# Side-chain swaps in a minibinder against a Sphingobium DUF6894 protein

The starting design is a helical minibinder of 71 residues. Its target is a DUF6894 domain-containing protein from Sphingobium, and the sequence shown may be just one domain of that protein.

Target sequence: MRICVARYFFNMQSEPDLDGTEFDSDKDAKCAAVQFAGSLLAHEPGLISASDSWRLEVADEGGTIIYALTVAANDVPPGRPSFAT

Starting design: MSEKEIEEVLDIMLEEMHEYVLLGKNEEVYEAVARRDAFIAENSEGMSLKLLSKFSKKYGFILAEFIKRNN

Predicted starting complex, target first:
């Protein structure tokens, strides 16, 4: 059976995506968003600051936000134990 | 190297990487990734955030397709 493609828009806070890109599914578009974010942050870590976050939104053709990736980092106050231990 | 020259090299690198992905030439994909990372590291001071963001987006899309085809 033929795979249906859809167009997705990858919007950064200061730079809307006017063209969009076709993917076979929401899952594929979400994976692409993560790969985009990882590549950008690996080469420009200064996008993350203690007082700000970086956000990428994935929208479908109808304008519905189907996925949002937010990356933030914060200093941790002294004495707080780790959740993992 | 000028920003225009950097952009031209990055365009070529992405086209070659994408072709390797489409042809299933996985070792060549990994080699292309390494070449891209080295090139960006050597030329990052000559790249605007806008250019870096543009190519990180295109690169991320190629990687997502590579992952899909191999997983």
């Amino acid at each position: 059976m033929r795979i249906c493609v859809a167009r997705y828009f990858f919007n950064m806070q200061s730079e809307p995506d006017l063209d969009g890109t076709e993917f076979d599914s929401d899952k594929d578009a979400k994976c692409a968003a993560v790969q985009f974010a990882g590549s950008l942050l690996a080469h420009e870590p200064g996008l993350i600051s203690a007082s700000d976050s970086w956000r990428l939104e994935v929208a479908d053709e109808g304008g519905t936000i189907i996925y949002a990736l937010t990356v933030a980092a914060n200093d941790v106050p002294p004495g707080r134990p780790s959740f993992a231990t | 190297m000028s920003e225009k020259e950097i952009e031209e090299v990055l365009d070529i690198m992405l086209e070659e990487m994408h072709e390797y992905v489409l042809l299933g030439k996985n070792e060549e994909v990994y080699e292309a990734v390494a070449r891209r990372d080295a090139f960006i590291a050597e030329n990052s001071e000559g790249m605007s955030l806008k250019l870096l963001s543009k190519f990180s987006k295109k690169y991320g899309f190629i990687l997502a397709e590579f992952i899909k085809r191999n997983n």

The binder lays its third helix along the target. At one end, binder Leu49 and Leu52 meet the area around target Leu40, His43, Glu44 and Leu47. In the middle, binder Ser56 and Lys57 rest against target Phe36, and at the far end binder Lys68 reaches target Asp24 and Asp28. From the binder's second helix, Ile40 leans on target His43.

All structures and binding effects described here are computed, not measured. Each variant is compared with the reference, meaning the best design so far, which at first is the starting design.

1. Would K68S be a step backward for this binder? Yes, predicted binding worsens sharply. Binder Lys68, near the end of the third helix, forms salt bridges with target Asp24 and Asp28. Serine is short and uncharged and only grazes Asp28, so the lost charge pairing is the likely cause.

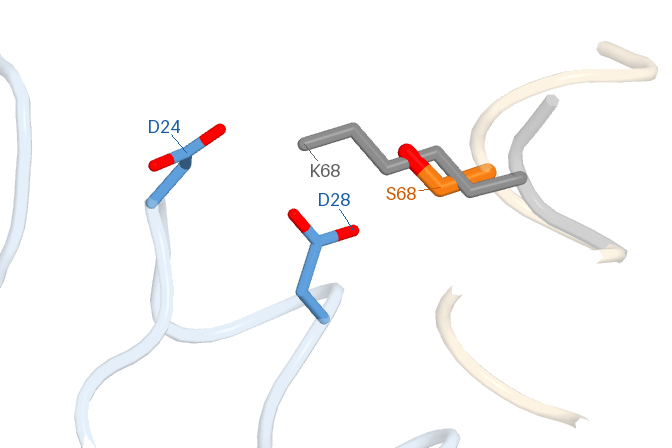
K68S is shown with the old side chain in gray, the new one in orange, and target Asp24 and Asp28 in blue. Each close-up shows one of several predicted models, with close polar atoms joined by dashes; the description keeps to bonds found in a majority of the models.

2. Should I prioritize L49P when choosing which binders to make? No, deprioritize it; predicted binding falls. Binder Leu49, early in the third helix, lies against target Glu44 and Leu47. Proline keeps only a faint touch on Glu44, and binder Leu52 loses target Leu40 and His43. Lost packing probably explains the drop, and proline may also disturb the helix.

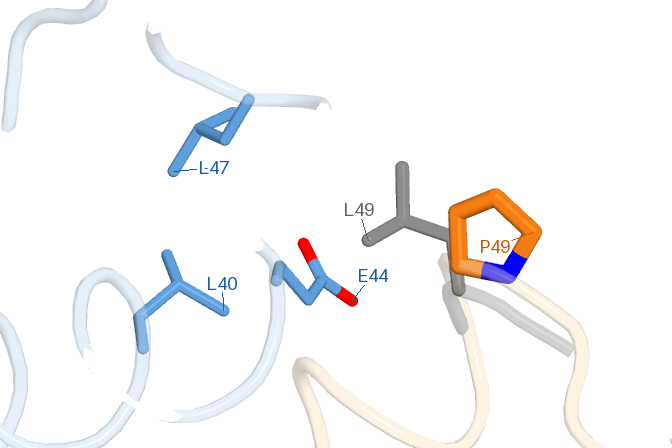
L49P is shown with target Leu40, Glu44 and Leu47.

3. Which better describes the K50G variant: a stronger binder than the reference, or a weaker one? Neither; it is predicted to bind equivalently. Binder Lys50 only brushes target Glu15, so there seems little to lose when glycine drops that contact. Binder Leu52 gains contact with target Glu44, without evident benefit.

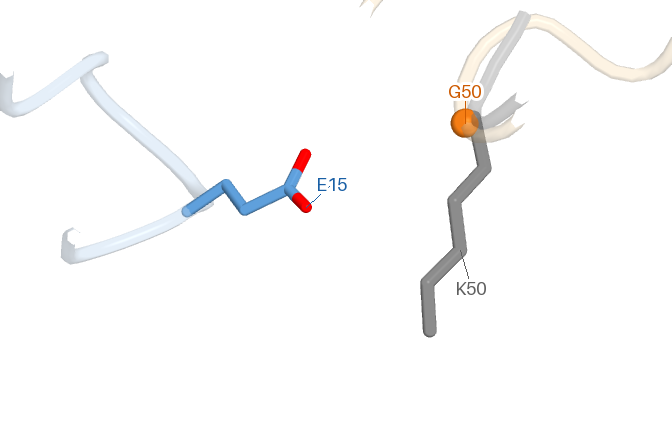
K50G is shown with target Glu15.

4. I need a binder at least as good as the reference. Does the K57Y variant clear that bar? No, it is predicted to fall far short. Binder Lys57, midway along the third helix, forms a salt bridge with target Asp17 and rests on target Phe36. The variant cannot be placed reliably on the target, so its contacts are unknown. Tyrosine removes the charge, and its rigid ring may fit poorly where a flexible chain lay.

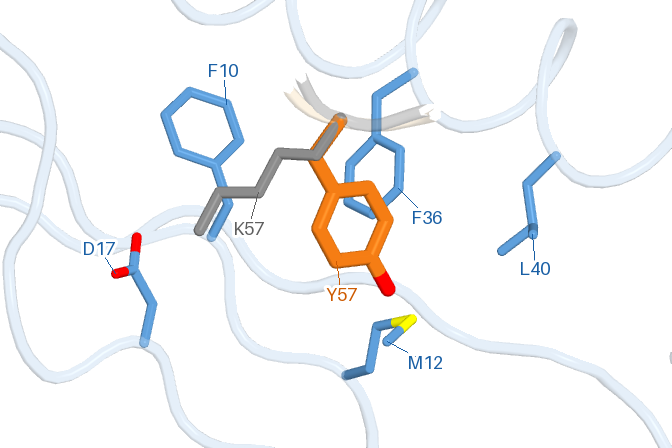
The K57Y variant is laid onto the earlier design's pose, with target Phe10, Met12, Asp17, Phe36 and Leu40.

5. How does S44R rate: better binder, worse binder, or equivalent? A far better binder, by prediction. Binder Ser44, on the second helix, has no lasting contact with the target, whereas arginine forms a salt bridge with target Glu44. Its length and positive charge appear to bring this acidic loop residue within reach. S44R is carried forward into the reference.

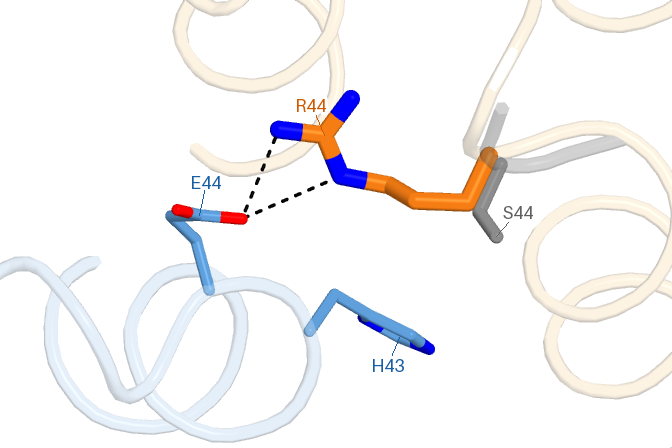
S44R is shown with target His43 and Glu44.

6. Is the I67N variant expected to keep, gain or lose binding? It is likely to lose binding. Binder Ile67, late in the third helix, sits against target Gln35. Asparagine hardly reaches that residue, and binder Ala64 loses target Cys31. Although glutamine has a polar tip, its carbon stem may suit a nonpolar partner better.

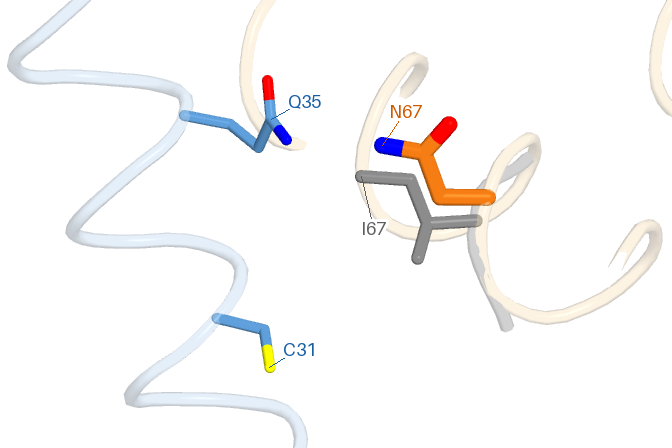
I67N is shown with target Cys31 and Gln35.

7. Would F61A be a step backward for this binder? No, it is a predicted step forward. Binder Phe61 reaches from the third helix to target Phe10, Thr21, Phe23 and Ala32, and alanine keeps only Phe23. Elsewhere, binder Lys57 gains target Phe10, binder Ile67 gains target Cys31, and binder Ser56 trades packing against target Ser39 and Leu40 for a hydrogen bond to Ser39. Removing the ring may let the helix settle more comfortably. The reference now carries S44R/F61A.

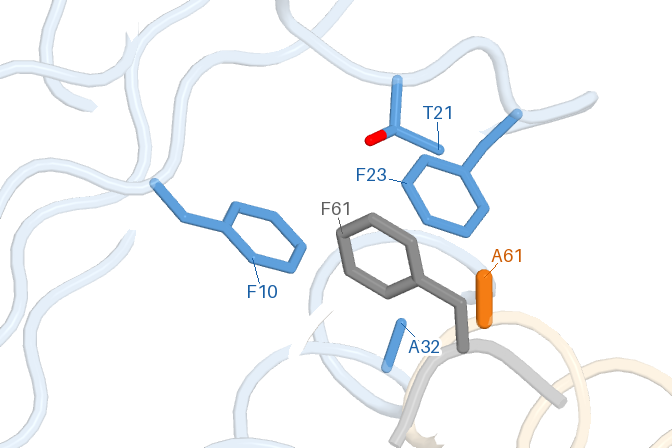
F61A is shown with target Phe10, Thr21, Phe23 and Ala32.

8. Should I prioritize D37Q when choosing which binders to make? No, move it down the queue; computed binding falls. In the reference, binder Asp37 on the second helix lies against target His43 and hydrogen bonds to it. Glutamine makes only glancing contact there. It is both neutral and longer, and this swap alone cannot separate those effects.

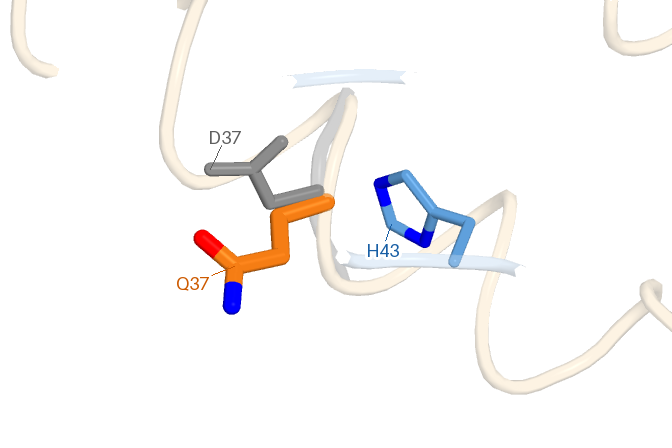
D37Q is shown with target His43.

9. Is the D37N variant a stronger binder than the reference, or a weaker one? Neither; modelled binding is about equal. Asparagine also gives up the charge and the hydrogen bond to target His43, but it keeps the size of aspartate. This suggests that glutamine's drawback is its extra length more than the lost bond.

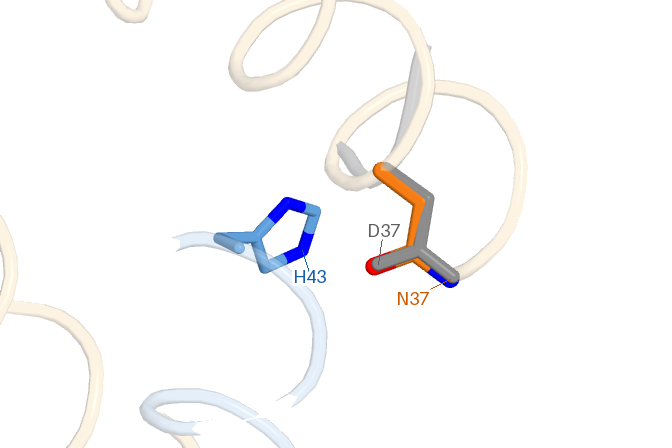
D37N is shown with target His43.

10. I need a binder at least as good as the reference. Does L63F clear that bar? Yes, it is predicted to match it. Leucine and phenylalanine at this third-helix position both rest on target Gln35. Binder Ser56 gains target Leu40, while binder Asp37 loses its hold on target His43, again hinting that this bond is dispensable. A tie leaves the reference unchanged.

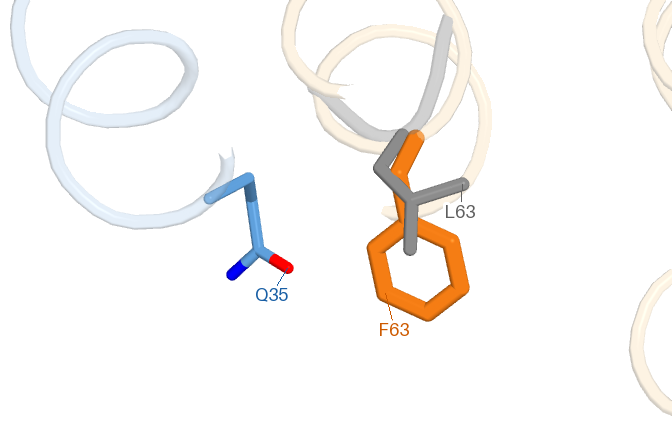
L63F is shown with target Gln35.

11. Does D37L make a better binder, a worse one, or an equivalent one? A far worse one, by prediction. Leucine scarcely meets target His43 and cannot replace aspartate's hydrogen bond. Binder Arg44 also loses its hydrogen bond to the His43 backbone, binder Ser56 loses its bond to target Ser39 while gaining target Leu40, and binder Ile67 leaves target Cys31. A bulkier, nonpolar group here seems to unsettle the wider interface.

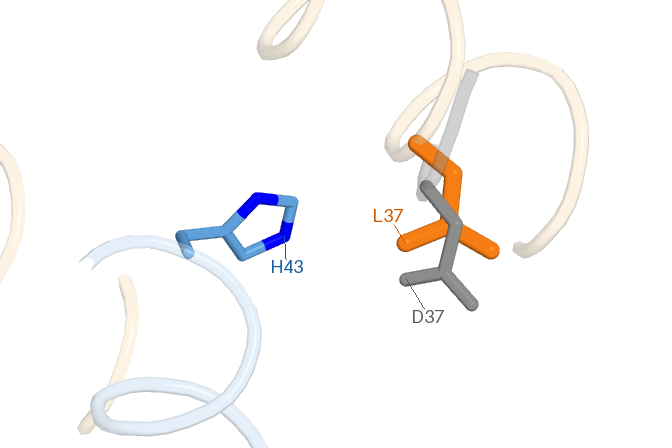
D37L is shown with target His43.

12. Could you tell me whether S53H is expected to keep, gain or lose binding? It is likely to keep it. Binder Ser53, on the third helix, lightly touches target Met12, Glu15, Phe36 and Leu40. Histidine nestles against target Met12, Glu15, Asp17 and Phe36 and hydrogen bonds to the backbone of target Phe10. The contacts do not explain why this brings no gain.

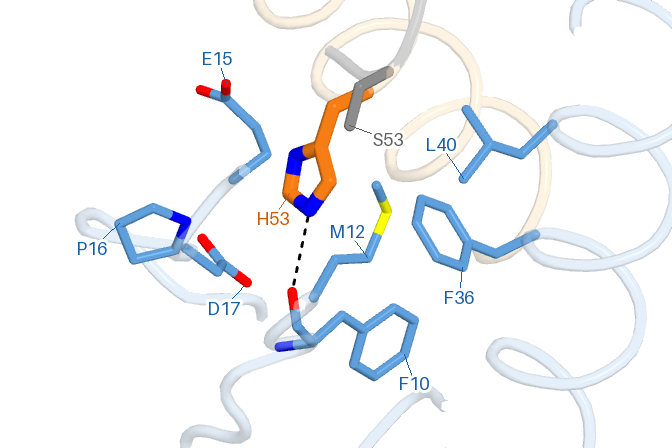
S53H is shown with target Phe10, Met12, Glu15, Pro16, Asp17, Phe36 and Leu40.

13. Would S53Q be a step backward for this binder? No, the prediction is more like standing still. Glutamine makes firmer contact than serine with target Met12 and Leu40, and binder Ser56 also picks up Leu40. Binder position 53 appears to have room for larger polar side chains without rewarding them.

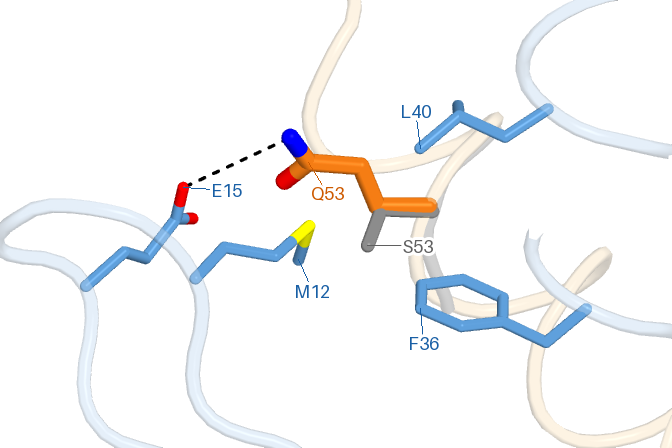
S53Q is shown with target Met12, Glu15, Phe36 and Leu40.

14. Should I prioritize G60E when choosing which binders to make? No, deprioritize it; predicted binding falls steeply. Binder Gly60, in the middle of the third helix, just skims target Ala32, Gln35 and Phe36, while glutamate presses against Gln35 and Phe36. Binder Lys50 and Lys57 gain target Glu15 and Asp17, respectively, but binder Arg36 and Asp37 lose their hydrogen bonds to target Ser39 and His43. A large, charged group in this tight space may shift the binder and be costly to bury.

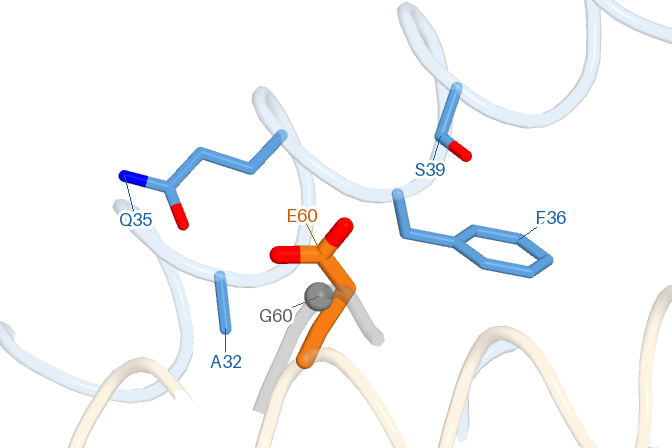
G60E is shown with target Ala32, Gln35, Phe36 and Ser39.

15. Which better describes the L63I variant: stronger than the reference, or weaker? Neither; it is expected to bind equivalently. Isoleucine lies against target Gln35 as leucine does, and binder Ser56 adds contact with target Leu40. Together with L63F, this suggests that nonpolar side chains of several shapes serve here.

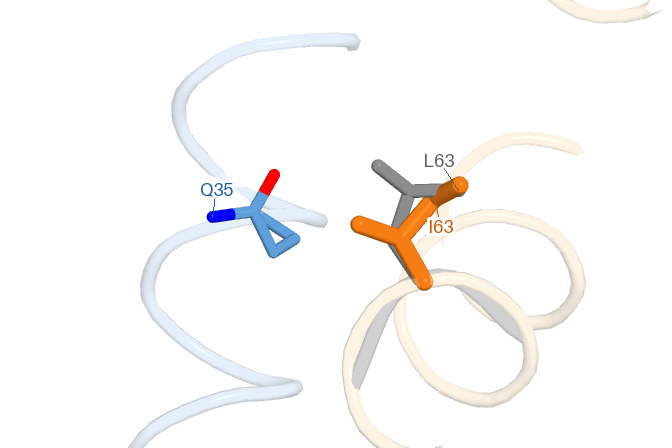
L63I is shown with target Gln35.

16. I need a binder no worse than the reference. Does K57M clear that bar? Yes, its predicted binding is on a par. In the current reference, binder Lys57 lies along target Phe10 and Phe36 and no longer shows its starting salt bridge. Methionine keeps those aromatic contacts and adds target Asp17. A long, flexible chain seems to matter more than charge, though tyrosine was tested only before S44R/F61A.

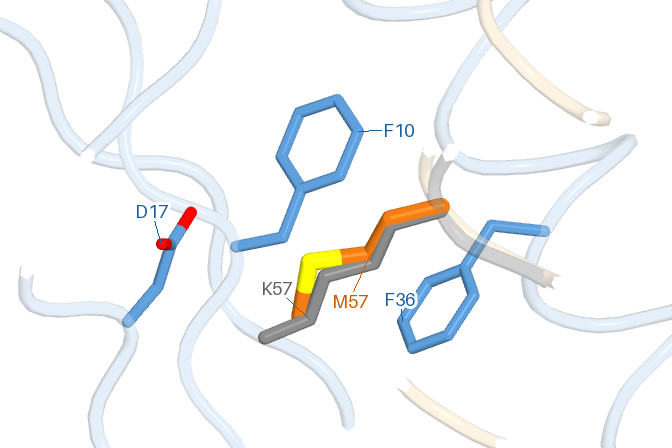
K57M is shown with target Phe10, Asp17 and Phe36.

17. How does L49A rate: better binder, worse binder, or equivalent? A worse binder, as computed. Alanine loses leucine's contact with target Leu47 and only grazes target Glu44, although binder Leu52 gains Glu44. Since alanine suits helices well, missing side-chain bulk is a plausible cause of both this drop and the one with proline.

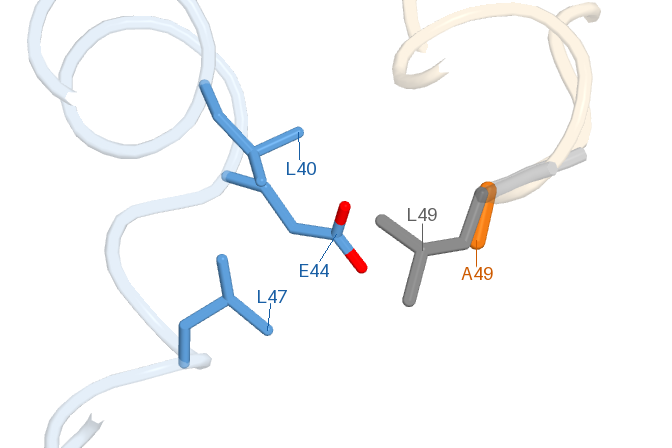
L49A is shown with target Leu40, Glu44 and Leu47.

18. Is the L49M variant expected to keep, gain or lose binding? It is likely to keep it. Methionine reaches target Glu44 and Leu47 as leucine does, and binder Lys57 loses target Phe10 at no evident cost. This supports the idea that binder position 49 needs a sizeable nonpolar side chain.

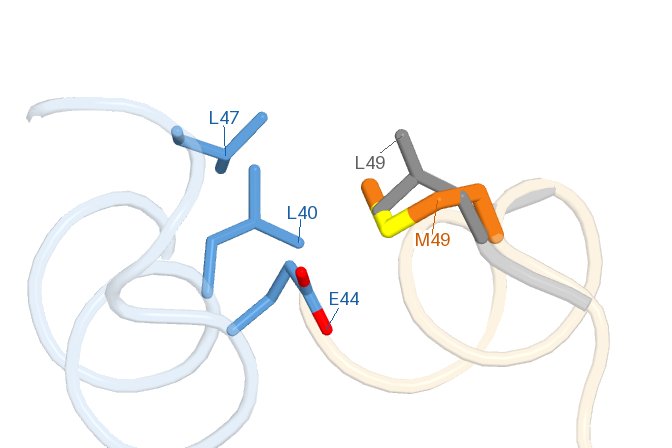
L49M is shown with target Leu40, Glu44 and Leu47.

19. Would R36F be a step backward for this binder? No, predicted binding stays about level. Binder Arg36, on the second helix, hydrogen bonds to target Ser39, which phenylalanine merely brushes. Binder Asp37 loses its packing against target His43, while binder Ser56 gains target Leu40. The arginine's bond seems to contribute little, or its loss is offset.

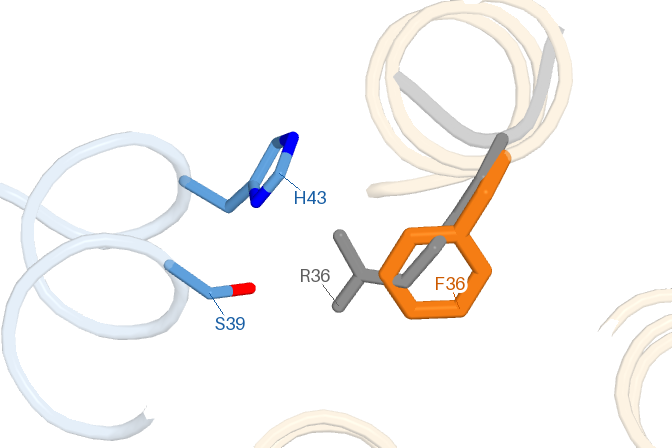
R36F is shown with target Ser39 and His43.

The best design overall is the S44R/F61A variant. It is predicted to bind far better than the starting design, and its interface is modelled with confidence.

Final design: MSEKEIEEVLDIMLEEMHEYVLLGKNEEVYEAVARRDAFIAENREGMSLKLLSKFSKKYGAILAEFIKRNN

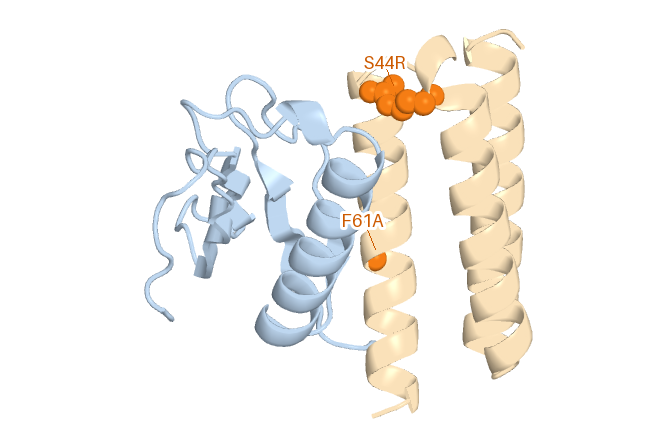
The whole final complex is shown with the target in pale blue, the binder in pale orange, and the side chains changed by S44R/F61A as orange spheres.

For this target, the predictions favor a binder with positive charge at both ends of the interface: Arg44 facing target Glu44, and Lys68 facing target Asp24 and Asp28. They also favor nonpolar packing, with leucine or methionine at binder position 49 against target Leu47, and isoleucine at 67 against target Cys31 and Gln35. Binder position 63 accepts leucine, isoleucine or phenylalanine, and position 57 suits a flexible lysine or methionine beside target Phe10 and Phe36.

The middle of the binder's third helix fares best when kept small, with glycine at 60 and alanine at 61. Binder position 37, beside target His43, prefers a short polar residue, either aspartate or asparagine. Binder positions 36, 50 and 53 tolerate the swaps tried, and added contacts at 53 bring no predicted gain.

The predictions argue against trimming binder positions 49 or 68, putting asparagine at 67, or placing glutamine or leucine at 37. They also disfavor tyrosine at 57, glutamate at 60 and phenylalanine at 61, where the target appears to leave little room for extra bulk.